# Substitutions in a minibinder against Protocadherin-10

The target was a cadherin domain of human Protocadherin-10: QLHYTVQEEQEHGTFVGNIAEDLGLDITKLSARGFQTVPNSRTPYLDLNLETGVLYVNEKIDREQICKQSPSCVLHLEVFLENPLELFQVEIEVLDINDNPPSF

The starting design was a 93-residue minibinder: SLRRRRLIRRIARVIARQLRNRRIARRFIRRFRREAGGSKIARRFIRLLRRAMKSGDWDRFADDVFNLLMKNPDDAIDLLLLVLRILAKIQNQ

The two are predicted to dock like this:
Amino acid sequence: QLHYTVQEEQEHGTFVGNIAEDLGLDITKLSARGFQTVPNSRTPYLDLNLETGVLYVNEKIDREQICKQSPSCVLHLEVFLENPLELFQVEIEVLDINDNPPSF
Amino acid sequence: SLRRRRLIRRIARVIARQLRNRRIARRFIRRFRREAGGSKIARRFIRLLRRAMKSGDWDRFADDVFNLLMKNPDDAIDLLLLVLRILAKIQNQ
């Protein structure tokens, strides 16, 4: 439902997107609604700040290890809230360093 | 990791709160049996749910679900997503 991109090999803390803002959620109510990811041991590279809704790089992403030689590399994340119960899917496309040629 | 364990435990408690409502639990079982595909972890989940419905011990249910998920990490995510998806559909009705 949401789609983001992130370049591989980015350091911890690199901003990817604000899920809460993009879903139109009231930040002051995130805690009351239990805003959180569904834990996924297969994607340790991204993490969600539960207080701000910011999705960020948790571990440096090695595109070759995750997606090997595939032309597309997409990570999946699910976000969960209650009251009412909602489940959102987030797709994050991992860009190869070479997909962003240097600008002069 | 400690943070991942805390999140899973919290989700297990949310699931228990939803399923203690008998109407929701009956709707859940009906849908879940059609969609789950007969996996071993799915059968174990239903067994825990039916036990909780009989005993009324929903705190124990939450603990048992947490332990089931931690014991089966490769299958845990698919189970969680299926359970949460079904509960969300029922709540929208």
């Amino acid at each position: 439902q949401l789609h983001y991109t992130v370049q591989e090999e980015q350091e911890h803390g690199t901003f990817v997107g604000n899920i809460a803002e993009d879903l139109g959620l009231d930040i002051t109510k995130l805690s009351a609604r239990g805003f959180q990811t569904v834990p996924n041991s297969r994607t340790p590279y991204l993490d969600l700040n539960l207080e701000t809704g910011v999705l960020y790089v948790n571990e440096k992403i090695d595109r070759e290890q995750i997606c090997k030689q595939s032309p597309s590399c997409v990570l999946h994340l699910e976000v969960f809230l209650e009251n009412p119960l909602e489940l959102f899917q987030v797709e994050i496309e991992v860009l190869d360093i070479n997909d962003n040629p240097p600008s002069f | 990791s400690l943070r991942r364990r805390r999140l899973i435990r919290r989700i297990a408690r949310v699931i228990a709160r939803q399923l203690r409502n008998r109407r929701i639990a009956r709707r859940f079982i009906r849908r879940f049996r059609r969609e789950a595909g007969g996996s071993k972890i799915a059968r174990r989940f239903i067994r825990l749910l039916r036990r909780a419905m009989k005993s009324g011990d929903w705190d124990r249910f939450a603990d048992d679900v947490f332990n089931l998920l931690m014991k089966n990490p490769d299958d845990a995510i698919d189970l969680l997503l299926l359970v949460l998806r079904i509960l969300a559909k029922i709540q929208n009705q």

The site was a patch of strands and adjoining loops. Binder helix 1 lay against target Q36, P39 and F80, with salt bridges to D47 and E82, while helix 5 covered target V38, F80, L85 and L87. All structures and outcomes described here were computed, not measured.

## Trial 1

The predicted effect of V to W at position 14 was much weaker binding than the start. In helix 1, the binder's V14 had rested against target F80 and E82. The variant could not be placed reliably, so its contacts were unknown, though the bulky indole may not have fitted.

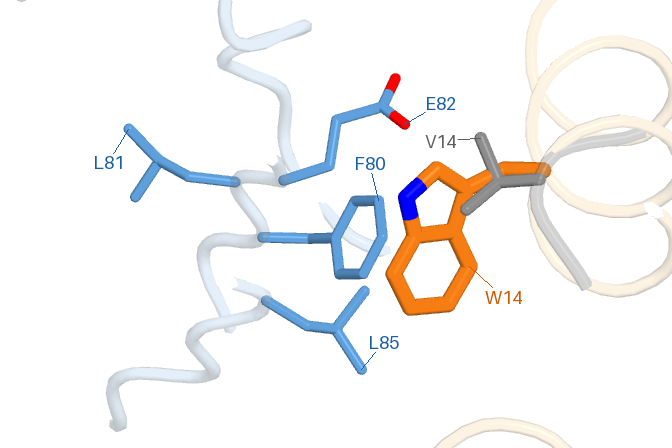
V to W at position 14, overlaid on the earlier pose, with the old side chain gray, the new one orange and target F80, E82 and L85 blue. Dashes in these pictures mark polar contacts in a single prediction; the description keeps to bonds found in a majority of the models.

## Trial 2

With L to I at position 80, the variant outperformed the start in predicted binding and became the current lead. This helix 5 position touched target V38 both before and after. Elsewhere, binder I11 gained contact with target F80, and binder L84 with target L85. Binder R4 and I8 left target P39, and binder R3 lost its hydrogen bond to the target's L48 backbone. Moving the side chain's branch point may have settled the helices differently on the hydrophobic patch.

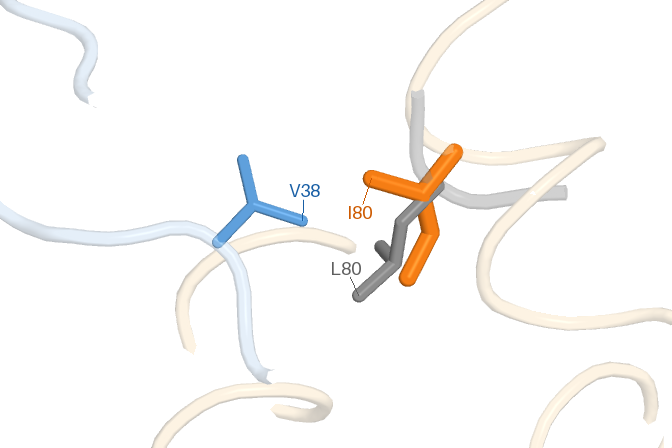
L to I at position 80, beside target V38.

## Trial 3

What I to T at position 11 did to predicted binding was improve it, and the substitution was kept. In helix 1, isoleucine had touched target P39 and F80. Threonine held on to F80 and added a hydrogen bond to target Q36, plausibly because its methyl and hydroxyl groups suited a spot between a ring and an amide.

The binder's L7 backbone also bonded to Q36, and binder R3 and I8 recovered their lost contacts. In exchange, binder I77 left target P39, and binder L84 and L87 left target L85.

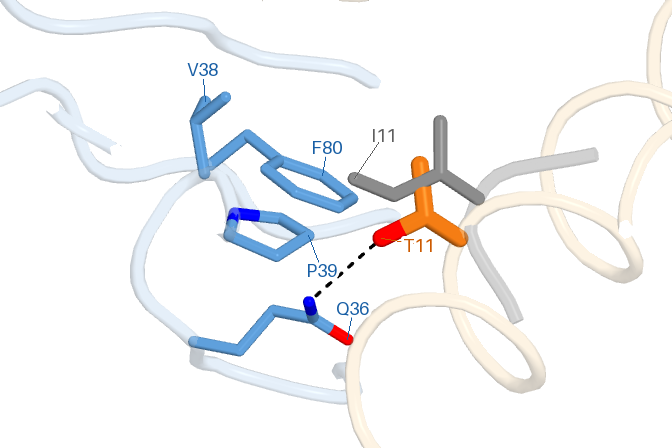
I to T at position 11, with target Q36, V38, P39 and F80.

## Trial 4

Consider L to T at position 7, which worsened predicted binding and was dropped. The binder's leucine had lain against target Q36 and P39, with its backbone hydrogen-bonded to Q36. Threonine kept only P39, and the hydrogen bonds from binder R3 and T11 disappeared too. Leucine's longer nonpolar side chain probably helped seat this stretch of helix 1.

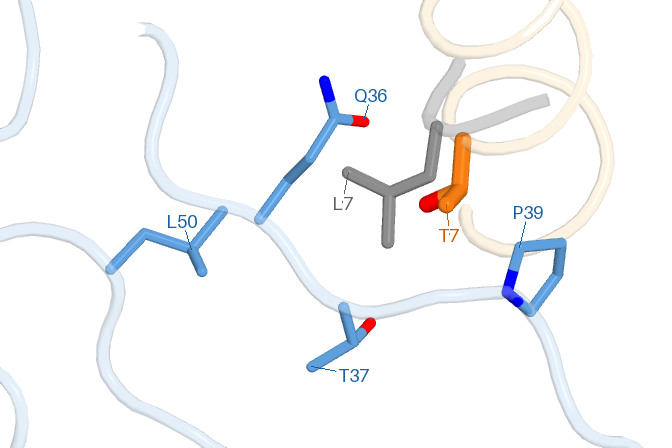
L to T at position 7, near target Q36, T37 and P39.

## Trial 5

For V to H at position 14, modelled binding fell far below that of the current lead. No dependable bound structure emerged to compare with valine's packing against target F80 and E82. A rigid, polar ring may have been a poor replacement for a compact aliphatic group.

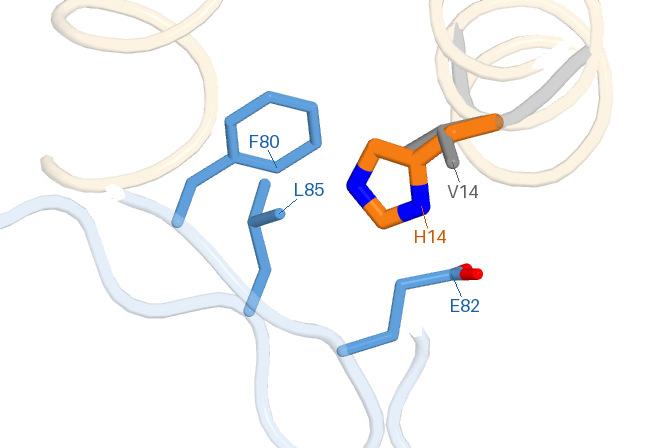
V to H at position 14, overlaid on the earlier pose beside target F80, E82 and L85.

## Trial 6

The computed effect of V to Q at position 14 was much weaker binding, so valine stayed. Glutamine preserved the packing against target F80 and E82 and added hydrogen bonds to Q36, E82 and the G34 backbone. Binder R10 also engaged target G34 through Q36, while the binder's L7 backbone lost its bond to Q36. The new bonds may not have repaid the cost of removing water from the amide, but the contacts did not explain so large a drop.

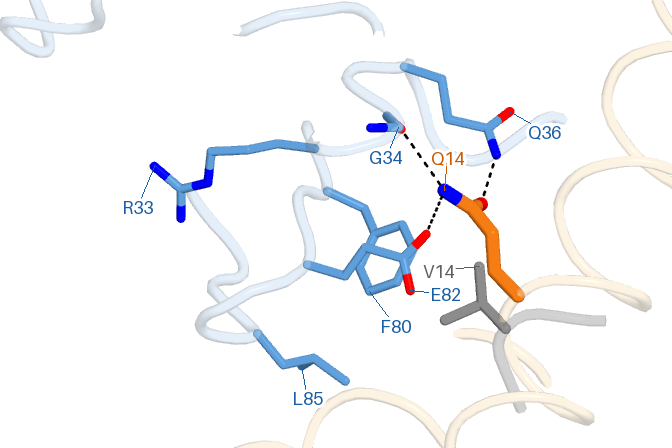
V to Q at position 14, with target G34, Q36, F80 and E82.

## Trial 7

With R to K at position 3, predicted binding paralleled the current lead, which kept its arginine. Near the start of helix 1, R3 had formed a salt bridge with target D47 and a hydrogen bond to the L48 backbone. Lysine made only the salt bridge, suggesting that a positive charge was enough.

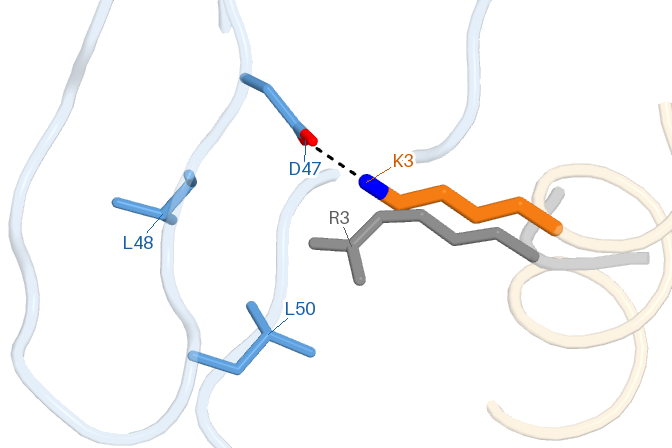
R to K at position 3, beside target D47 and L48.

## Trial 8

What R to T at position 10 did was reduce predicted binding, and it was not kept. The helix 1 arginine had only grazed target G34, F35, Q36 and L50. Threonine made a hydrogen bond to Q36, but the binder's L7 backbone lost its own bond to that residue. The new partner may have disturbed a better arrangement around Q36.

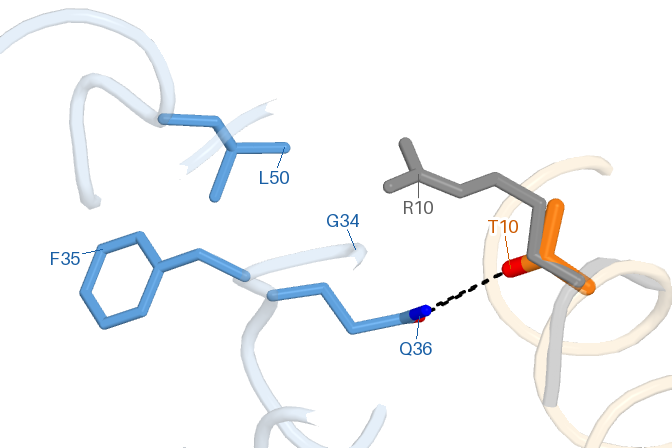
R to T at position 10, with target G34, F35, Q36 and L50.

## Trial 9

Consider D to E at position 78, which left predicted binding about the same and was not adopted. The helix 5 aspartate had formed a salt bridge with target R42, whereas the longer glutamate found no lasting partner. That bridge apparently contributed little, as is common for ion pairs exposed to water.

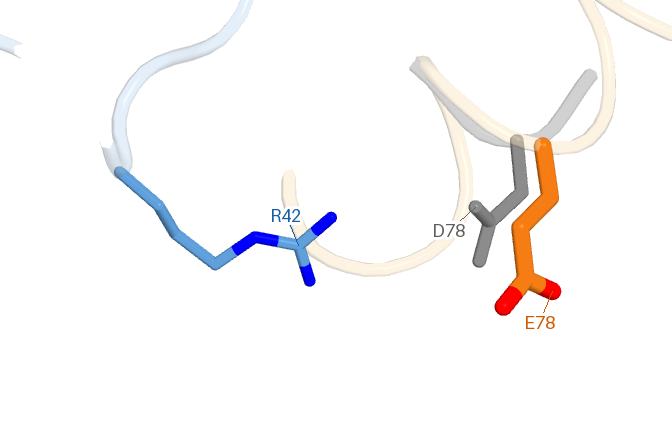
D to E at position 78, near target R42.

## Trial 10

For V to S at position 14, modelled binding worsened, and the current lead stood. Serine still touched target F80 and E82 and added a hydrogen bond to E82, but binder Q18 and Q91 both lost their packing against target L85. A small hydroxyl probably could not make up for valine's nonpolar surface.

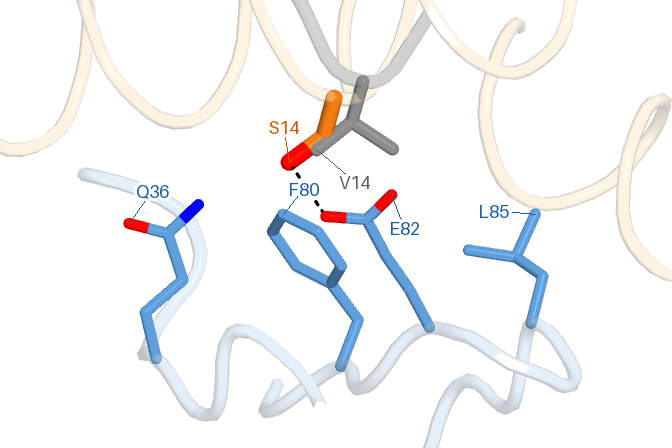
V to S at position 14, with target F80, E82 and L85.

## Trial 11

The expected effect of A to V at position 88 was stronger binding, and this variant became the current lead. Late in helix 5, alanine had scarcely reached target L85. Valine settled against it with no other contacts changing, so its extra methyl groups likely filled a gap beside that loop leucine.

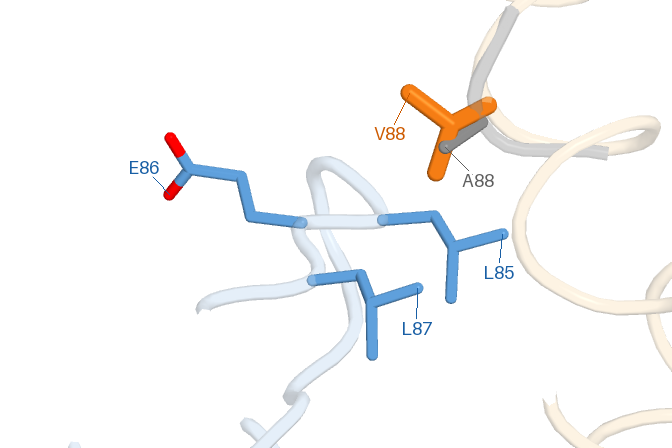
A to V at position 88, beside target L85, E86 and L87.

## Trial 12

With L to M at position 84, predicted binding roughly matched the current lead, and leucine stayed. From helix 5, leucine had contacted target F80 and L87, while methionine contacted only F80. A flexible hydrophobic side chain of similar size seemed an adequate partner for the ring.

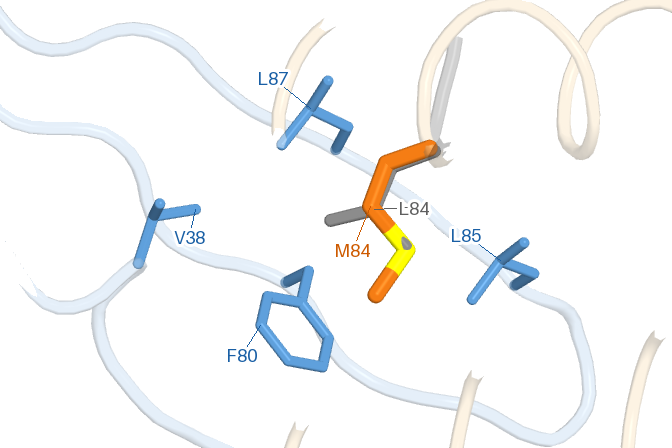
L to M at position 84, with target V38, F80, L85 and L87.

## Trial 13

What L to V at position 81 did to predicted binding was essentially nothing, so it was not carried forward. The shorter side chain kept target V38 and E78 but no longer reached target L87. Binder V88 gained target E86, while binder I77 lost target V38. These shifts along helix 5 may have balanced out.

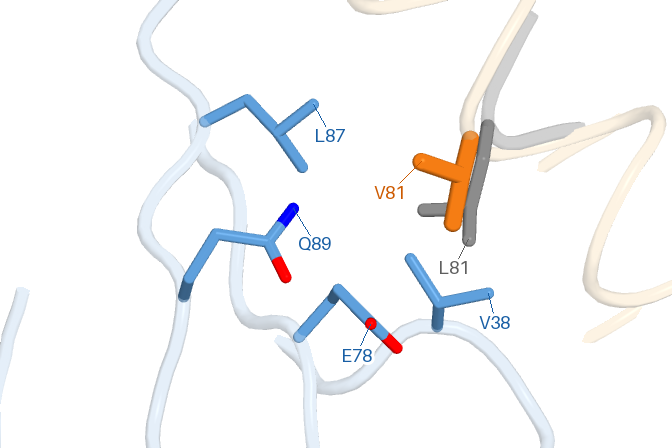
L to V at position 81, near target V38, E78 and L87.

## Trial 14

Consider L to Q at position 84, which sharply worsened predicted binding and was dropped. Leucine had sat against target F80 and L87, and the variant gave no trustworthy binding geometry. Since the similarly sized methionine had been tolerated, the likely problem was a polar amide facing those hydrophobic residues.

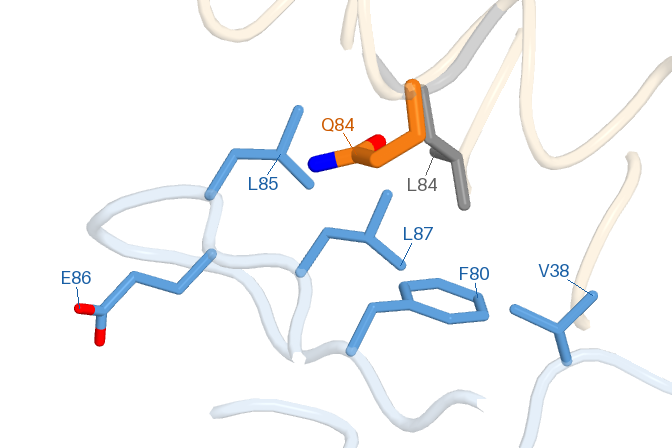
L to Q at position 84, overlaid on the earlier pose beside target F80, L85 and L87.

## Trial 15

For I to Q at position 77, modelled binding held, and the current lead was unchanged. Isoleucine had touched target V38 and N40. Glutamine kept N40 and hydrogen-bonded to target E78, while binder I80 picked up target P39. With polar neighbors available, this part of helix 5 could apparently trade some packing for a hydrogen bond.

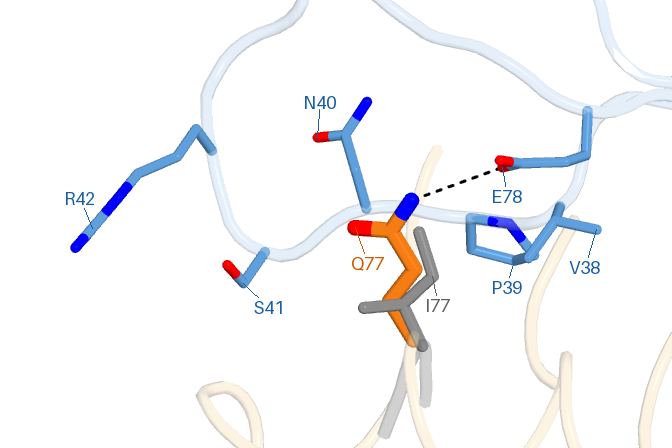
I to Q at position 77, with target V38, P39, N40 and E78.

## Trial 16

The predicted effect of V to R at position 14 was weaker binding, so valine stayed. Arginine retained target F80 and E82, added a salt bridge with E82, lay against G34, and hydrogen-bonded to Q36 and the R33 and G34 backbones. However, binder T11 left target F80, and the binder's L7 backbone lost its bond to Q36. Accommodating the long, charged side chain probably cost more than its new contacts returned.

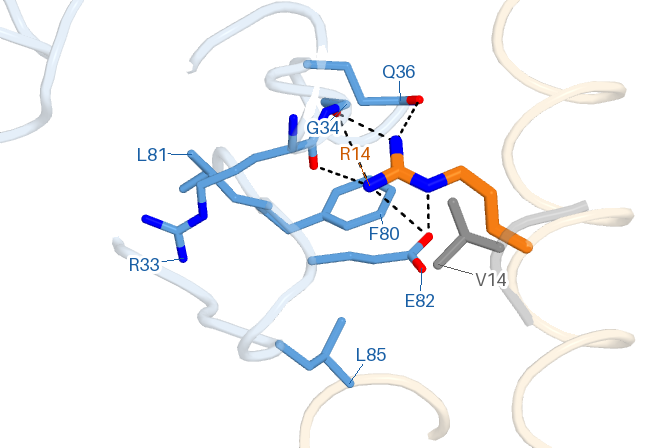
V to R at position 14, with target R33, G34, Q36, F80 and E82.

## Trial 17

With R to K at position 3, now in a binder carrying V88, predicted binding again paralleled the current lead, and arginine stayed. Lysine preserved the salt bridge to target D47 but lost arginine's packing against it and the bond to the L48 backbone. Those extra contacts again looked dispensable.

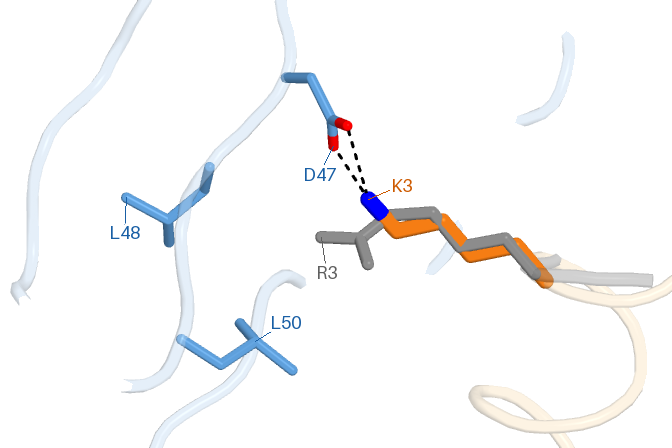
R to K at position 3, with target D47, L48 and L50.

## Trial 18

P to S at position 73 did essentially nothing to predicted binding and was not kept. At the start of helix 5, both residues only brushed target S41, so the position was probably too peripheral for the substitution to matter.

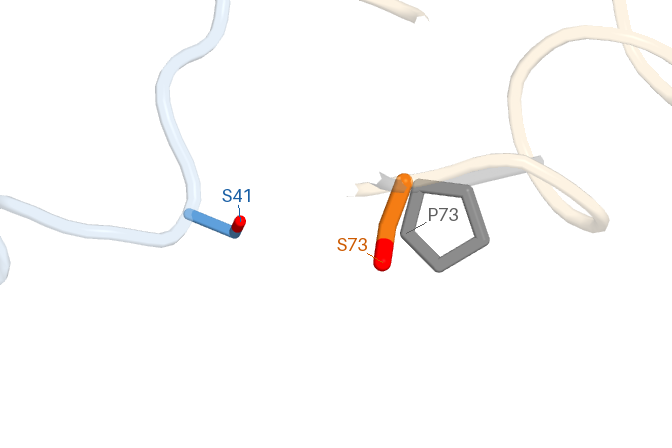
P to S at position 73, near target S41.

## The best design and what the target wanted

The best design combined L to I at position 80, I to T at position 11 and A to V at position 88. It had a confidently modelled interface and was predicted to bind far better than the start.

Its sequence was: SLRRRRLIRRTARVIARQLRNRRIARRFIRRFRREAGGSKIARRFIRLLRRAMKSGDWDRFADDVFNLLMKNPDDAIDLILLVLRILVKIQNQ

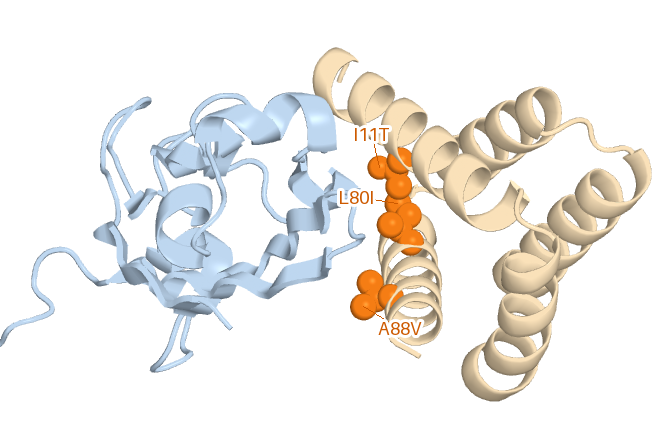
The final complex, with the target pale blue, the binder pale orange and the side chains that differ from the start as orange spheres.

On binder helix 5, the predictions favored hydrophobic side chains: isoleucine at 80 against target V38, leucine or methionine at 84 against target F80, and valine at 88 against target L85. Positions 73, 77, 78 and 81 each tolerated the one substitution tried.

On helix 1, they favored leucine at 7 against target Q36 and P39, threonine at 11 between target Q36 and F80, and arginine over threonine at 10. Either arginine or lysine at 3 served target D47. Position 14 did best with compact, nonpolar valine, although size alone did not explain the order of its replacements, since arginine did less harm than glutamine. Binder R17, Q18 and Q91 also contacted the target's loop from E82 to L85 but were never varied.

The predictions argued against glutamine at 84, aromatic or polar residues at 14, and disturbing the bond between the binder's L7 backbone and target Q36, whose loss consistently accompanied weaker modelled binding. Extra hydrogen bonds were a poor guide on their own, because several variants gained them, gave up existing contacts and were predicted to bind less well.